Designing a nanobody against a Limosilactobacillus ingluviei NAD(P)H-binding protein

The target was an NAD(P)H-binding protein from Limosilactobacillus ingluviei, or possibly one domain of it, with this sequence: MSKKMVILGAAGQIARQLTVRLLAETDLNLVLYGRHVSQRLARWAANDRVTLVDGDFQDQARLQAALVGTDWSI

The binder was a nanobody of 119 residues, which began as: QVQLQESGGGLVQAGGSLRLSCAASGITSSIHTTAWYRQTPGKQRERIAIIFISGRKNYVDSVKGRFTISRDDAKNTMYLQMNSLIPEDTAVYYCNLLQVDGDDMDEFWGRGTQVTVSS

Structure prediction before any mutation:
Amino acid sequence: MSKKMVILGAAGQIARQLTVRLLAETDLNLVLYGRHVSQRLARWAANDRVTLVDGDFQDQARLQAALVGTDWSI
Amino acid sequence: QVQLQESGGGLVQAGGSLRLSCAASGITSSIHTTAWYRQTPGKQRERIAIIFISGRKNYVDSVKGRFTISRDDAKNTMYLQMNSLIPEDTAVYYCNLLQVDGDDMDEFWGRGTQVTVSS
Repeated sequence: MSKKMVILGAAGQIARQLTVRLLAETDLNLVLYGRHVSQRLARWAANDRVTLVDGDFQDQARLQAALVGTDWSI
Repeated sequence: QVQLQESGGGLVQAGGSLRLSCAASGITSSIHTTAWYRQTPGKQRERIAIIFISGRKNYVDSVKGRFTISRDDAKNTMYLQMNSLIPEDTAVYYCNLLQVDGDDMDEFWGRGTQVTVSS
């Protein structure tokens, strides 16, 4: 089951805790969206279930693009 | 530092069976997944079976019903039972472990073991 989920504010501590738990418990592919996440979470970029997307919540075009094909977001 | 070592690969005739083992050392967290990947020359590595931390298992369609992943936590060893082998199963098989600690994770790979299925 190759479902996709977007996690907003992904570099925050709570979001990181959720992310590692989801990777350990599910087959989800994760889009980790937030300000400077490609820099702050760089060591996770090698995991093939993780996609890092830099953006903020006021950038509606970028947020909408990250949600395309997403089954869930939080 | 987690280290993973595969064993049990080799040459087998089509229709036959093999059991792969992966011995792990240095595990520091009870929260980890274990998985088997395989790779044929010129292709990307493919995850074929996983045990999630809950113990739930998942498989890709091409091996469902033929392969079984299992884990013996007392021995820090995981297994892949491969039945009804076909030449398309020929590949290098790697074990993989994702160790989770709080808000961080680390991923580890074995060196691989060759499985060759002849007609």

The site on the target combined a nonpolar patch of helical residues, Val20, Leu23, Ala24 and Trp44, with charged residues including Arg16, Glu25, Asp27 and Arg43. The structures and binding effects described here, however plausible, are only predictions. Each candidate was made by substitution in the working design, the best binder so far, and compared with it.

The first candidate was Leu98Lys, in the binder's CDR3 loop, where leucine rested on target Leu23. The predicted effect on binding was negative. No reliable pose emerged, but a charge probably suited this nonpolar contact poorly.

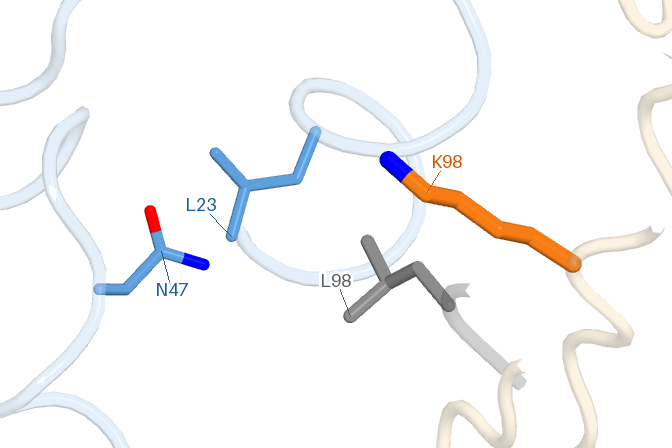
Leu98Lys is shown with the old side chain in gray, the new in orange, and target Leu23 and Asn47 in blue. Each close-up shows one of several predicted models, with close polar atoms joined by dashes; some don't hold up in repeat predictions, and the text doesn't count them.

Asp103Tyr replaced a CDR3 aspartate that touched target Gln13 and Gln17 and formed a salt bridge with Arg16. The modelled interaction was greatly weakened. The binder could not be placed confidently, perhaps because tyrosine added bulk while removing a charge pair.

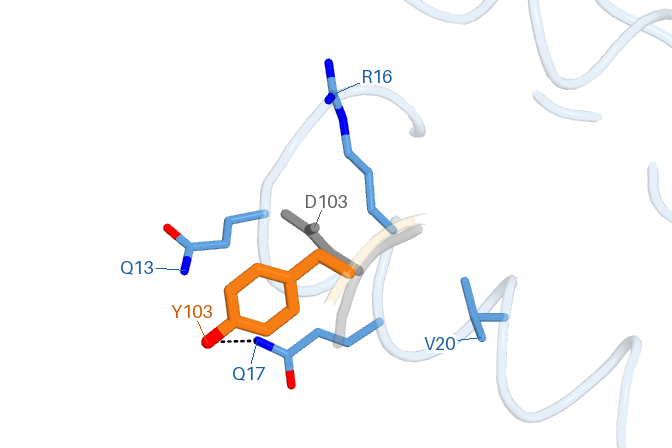
Asp103Tyr is shown with target Gln13, Arg16 and Gln17.

Thr33Asn changed a CDR1 residue lying against target Ala24. This candidate was predicted to bind far worse than the working design. Its pose was uncertain, though asparagine may have been too polar for alanine's methyl group.

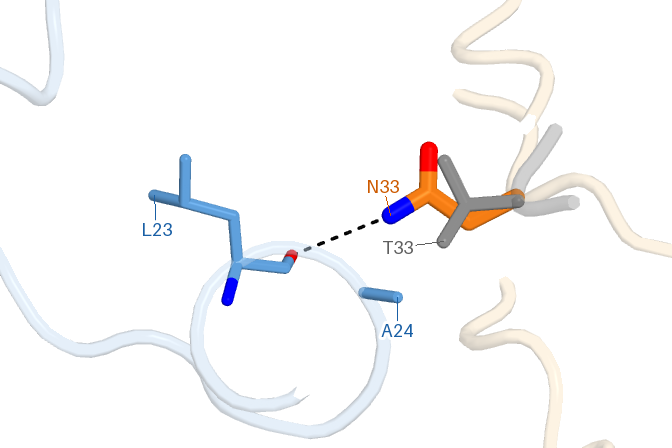
Thr33Asn is shown with target Leu23 and Ala24.

Thr33Gly removed the same side chain from beside target Ala24. Computed affinity fell sharply, again without a dependable pose. Both results suggested that threonine's compact, branched shape mattered.

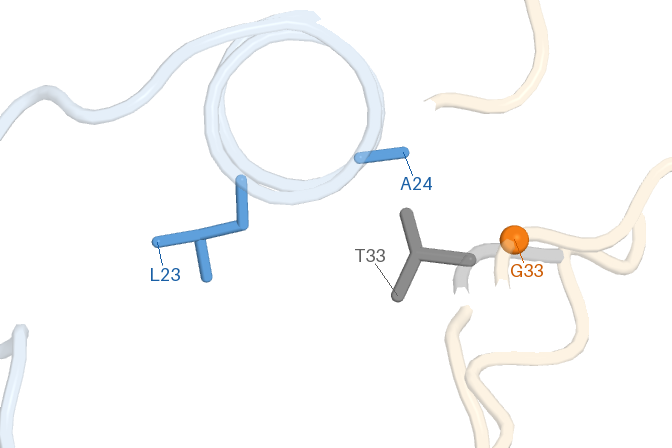
Thr33Gly is shown with target Leu23 and Ala24.

Asp104Ser altered a CDR3 aspartate that paired with target Arg43 and hydrogen-bonded to Trp44. Predicted binding declined steeply. The geometry was unresolved, but neutral serine presumably could not replace the salt bridge.

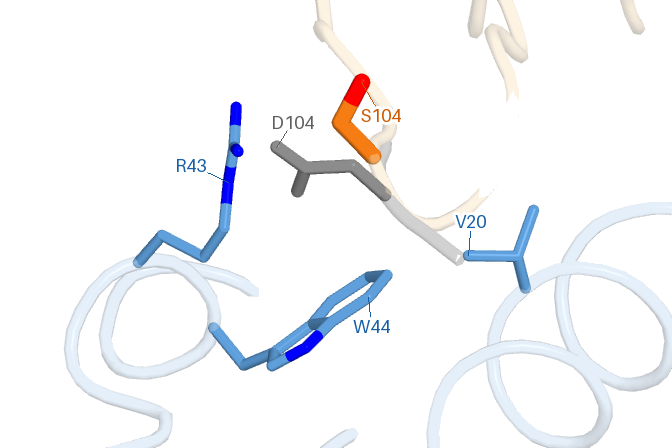
Asp104Ser is shown with target Arg43 and Trp44.

Ser54Met, at a CDR2 serine hydrogen-bonded to target Glu25, was combined with Asp103Tyr, at the partner of target Arg16. The computed effect was strongly negative, with no trustworthy pose. Asp103Tyr had done similar harm alone, so methionine's role remained unknown.

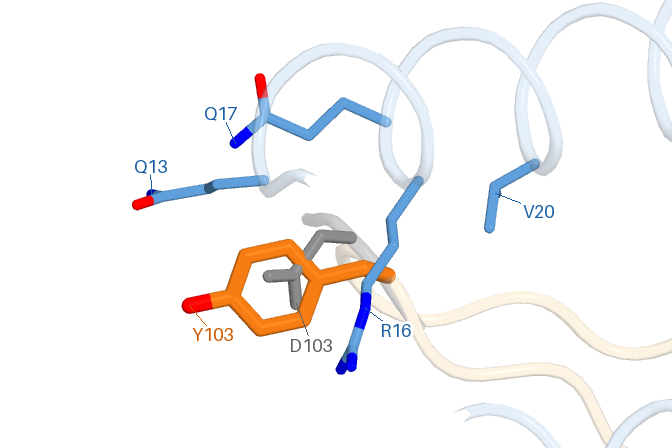
Asp103Tyr is shown with target Gln13, Arg16 and Gln17.

Gly102Tyr, at a CDR3 glycine grazing target Gln17 and Val20, accompanied Asp104Ser, at the partner of target Arg43 and Trp44. The predicted interaction was weakened. The loss was smaller than with Asp104Ser alone, hinting that tyrosine compensated, although no reliable structure showed how.

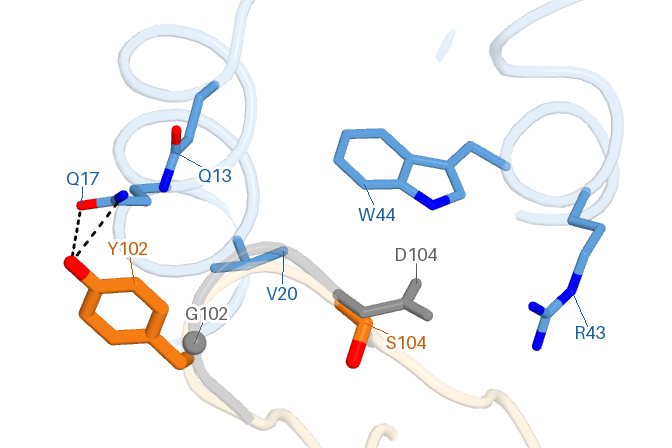
Gly102Tyr and Asp104Ser are shown with target Gln17, Val20, Arg43 and Trp44.

Met105Phe replaced a CDR3 methionine nestled against target Val20, Leu23 and Trp44, with a backbone hydrogen bond to Arg43. The candidate was predicted to bind better and became the working design. Phenylalanine kept those contacts and reached target Asn47, while binder Asp103 left target Gln13. The rigid ring probably filled the nonpolar patch more fully.

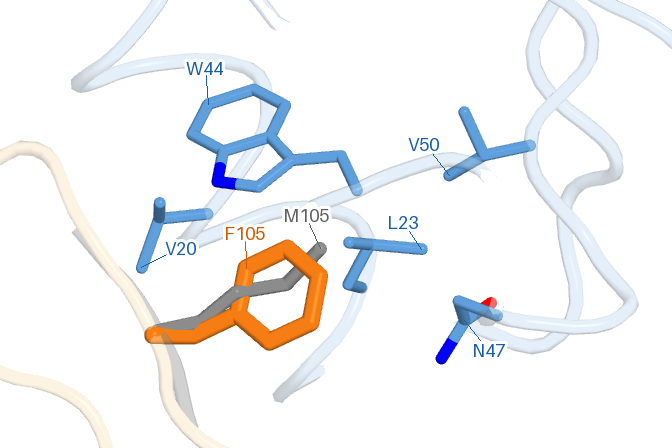
Met105Phe is shown with target Val20, Leu23, Trp44 and Asn47.

Phe52Leu, in CDR2 against target Glu25 and Thr26, was paired with Phe105Tyr on the nonpolar patch. Modelled binding declined greatly, and no pose was convincing. Burying tyrosine's hydroxyl might have been costly, but this pair alone could not separate the substitutions.

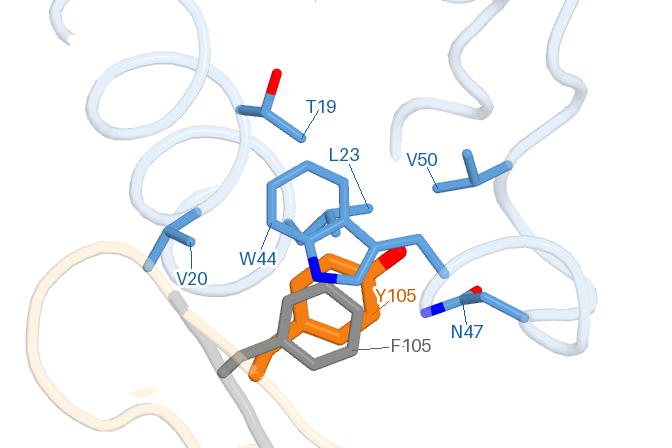
Phe105Tyr is shown with target Val20, Leu23 and Trp44.

Ile53Val shortened a CDR2 residue that touched target Ala24 and shared a backbone hydrogen bond with it, while Glu107Thr changed a CDR3 residue skimming target Ala46 and Asn47. The predicted effect was positive, and both were kept. Valine preserved the contacts, whereas threonine settled against both target residues and hydrogen-bonded to Asn47. In the binder's framework, Tyr37 gained a hydrogen bond to target Asp48, and Arg47 met target Arg49. Threonine seemed the likelier contributor, though neither substitution was tested alone.

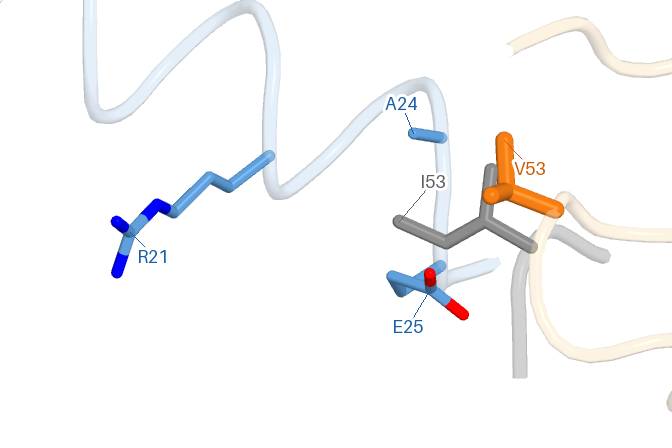
Ile53Val is shown with target Arg21, Ala24 and Glu25.

Arg56Thr replaced a CDR2 arginine bonded to the backbone of target Glu25, and Gly102Phe a glycine brushing target Val20. The modelled interaction was roughly preserved, and neither was adopted. Threonine made no lasting contact, and phenylalanine only grazed target Gln17 and Val20. Target Asp48 gained a salt bridge with binder Arg45 but lost its hydrogen bond to binder Tyr37, so gains and losses may have cancelled.

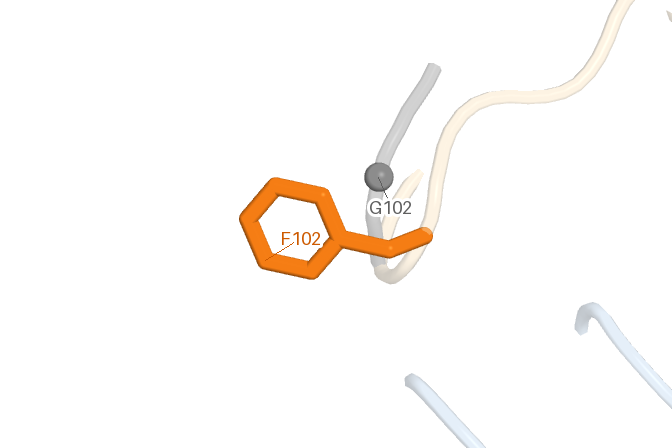
Gly102Phe is shown with no target residue near enough to draw.

Phe52Leu was then tried alone, at a ring now touching target Ala24 through Asp27. It was predicted to bind better and was carried forward. Leucine touched only target Glu25 and Thr26, and binder Ser54 lost its bonds to that glutamate. However, binder Arg45 paired with target Asp48, and binder Arg47 gained contacts with target Asp27 and Asn29. The smaller side chain may have let the framework settle closer. This also pointed to Phe105Tyr as the likely problem in the earlier pair.

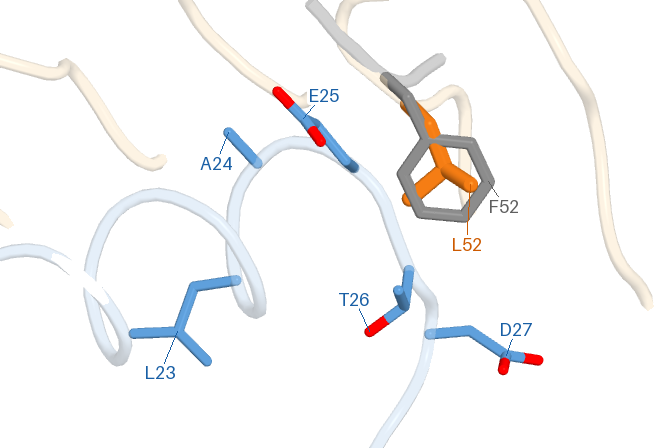
Phe52Leu is shown with target Ala24, Glu25, Thr26 and Asp27.

Leu98Phe and Val100Ile enlarged CDR3 residues resting on target Leu23 and Val20, respectively. Predicted affinity fell sharply. Both kept their partners and added target Ala24, so the contacts did not explain the loss, although crowding was possible.

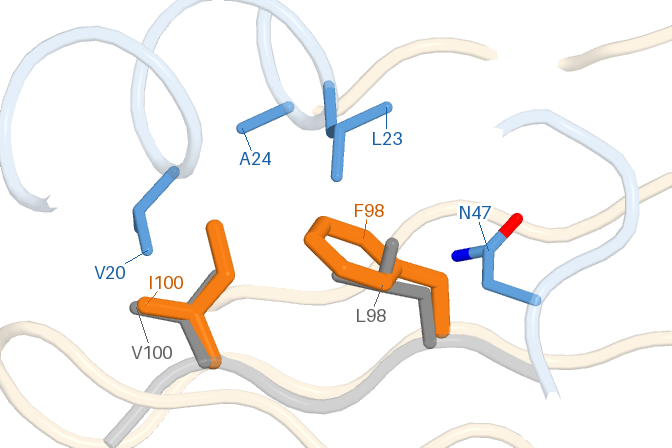
Leu98Phe and Val100Ile are shown with target Val20, Leu23 and Ala24.

Asp104Tyr revisited the aspartate bonded to target Arg43 and Trp44. Computed binding declined greatly. Tyrosine lay against target Arg16, Arg43 and Trp44 but made neither polar bond. Together with the serine result, this suggested a need for the carboxylate itself.

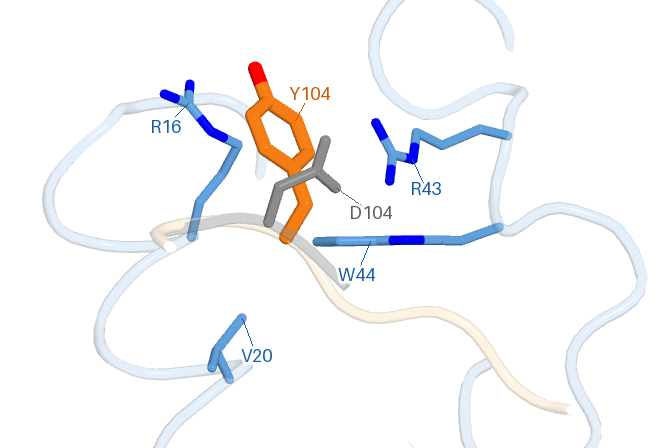
Asp104Tyr is shown with target Arg16, Arg43 and Trp44.

Phe105Ile replaced the ring lying on target Leu23 and Trp44. The predicted effect was negative. Isoleucine kept the backbone hydrogen bond and touched target Val20 and Trp44, but missed Leu23, probably for lack of reach.

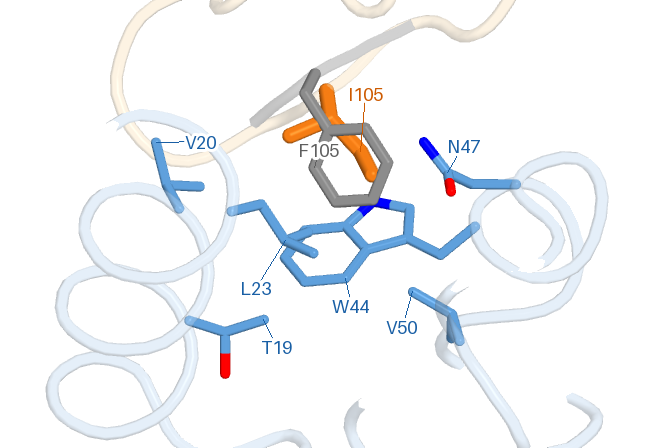
Phe105Ile is shown with target Val20, Leu23 and Trp44.

Leu52Arg, beside target Glu25 and Thr26, came with Asn58Tyr, at a CDR2 asparagine hydrogen-bonded to target Asp27. The modelled interaction was greatly weakened. The new arginine paired with target Asp27 but approached the like charge of Arg49, while tyrosine found no stable partner. Binder Arg45 and Arg47 also lost polar bonds. Repulsion, the lost bonds or both could have been responsible.

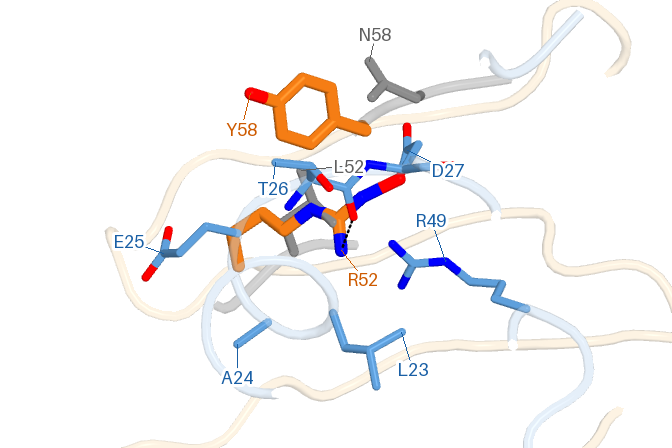
Leu52Arg and Asn58Tyr are shown with target Glu25, Thr26, Asp27 and Arg49.

Thr107Ser removed a methyl group from the residue against target Ala46 and Asn47. This candidate was expected to bind worse than the working design. Serine merely brushed target Asn47, without the hydrogen bond, and binder Trp109 lost its bond to the backbone of target Ala46. The methyl probably supplied packing and oriented the hydroxyl.

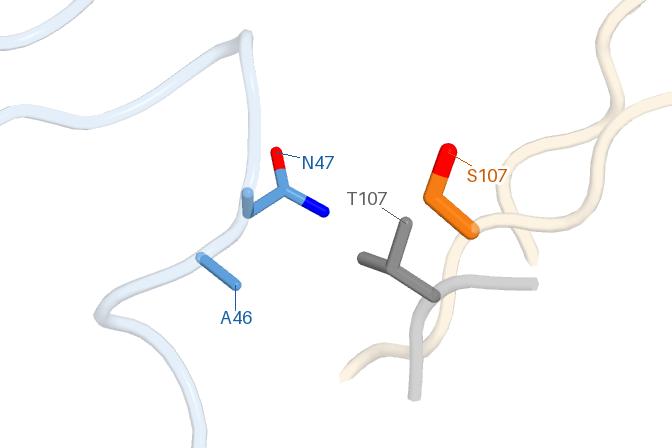
Thr107Ser is shown with target Ala46 and Asn47.

Asp101Glu lengthened a CDR3 residue with no persistent target contact. Predicted affinity held about steady, and aspartate was retained. Glutamate also found no partner, which likely explained the indifference.

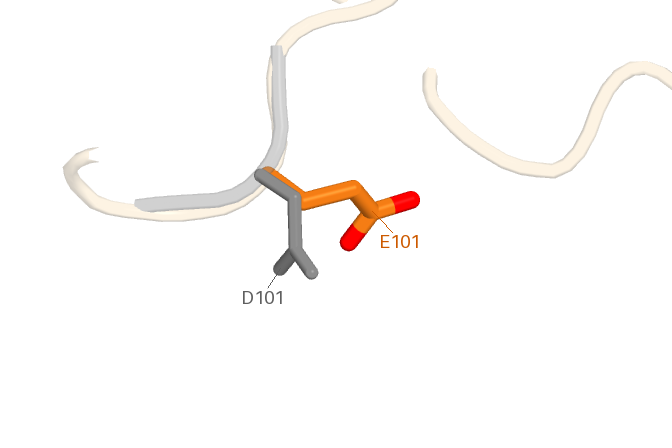
Asp101Glu is shown with no target residue near enough to draw.

Asp106Ala changed the other CDR3 aspartate paired with target Arg43. Modelled binding declined. Alanine made no lasting contact, and binder Phe105 lost its backbone bond to that arginine. A salt bridge regained between binder Asp103 and target Arg16 apparently did not compensate.

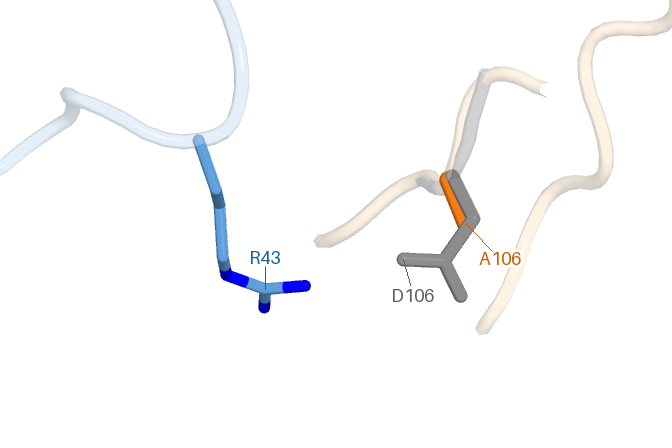
Asp106Ala is shown with target Arg43.

The best design carried Phe52Leu, Ile53Val, Met105Phe and Glu107Thr. It had a confidently modelled interface and was predicted to bind far better than the start. Its sequence was: QVQLQESGGGLVQAGGSLRLSCAASGITSSIHTTAWYRQTPGKQRERIAIILVSGRKNYVDSVKGRFTISRDDAKNTMYLQMNSLIPEDTAVYYCNLLQVDGDDFDTFWGRGTQVTVSS

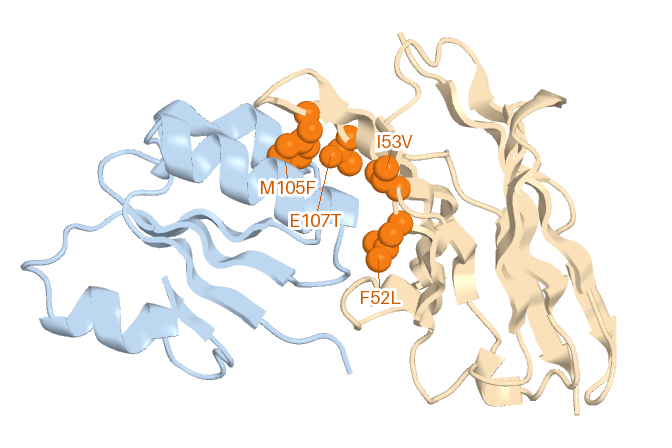
The final complex is shown with the target in pale blue, the binder in pale orange and the substituted side chains as orange spheres.

Overall, the predictions favored a closely fitted nonpolar center, with binder Phe105 on target Leu23 and Trp44, and moderately sized Thr33, Leu98 and Val100 on target Ala24, Leu23 and Val20. Around it, they favored binder Asp104 and Asp106 for target Arg43, Asp103 near target Arg16 and Gln17, and Thr107 for target Ala46 and Asn47. In CDR2, the preferred design had aliphatic Leu52 and Val53, with Asn58 bonded to target Asp27, while its framework Arg45 and Arg47 paired with target Asp48 and Asp27.

The predictions argued against charge or extra bulk around binder position 98, against removing the interface aspartates, and probably against a hydroxyl on the ring at 105. Additional contacts alone did not ensure better predicted binding, especially when they replaced a well-matched polar bond.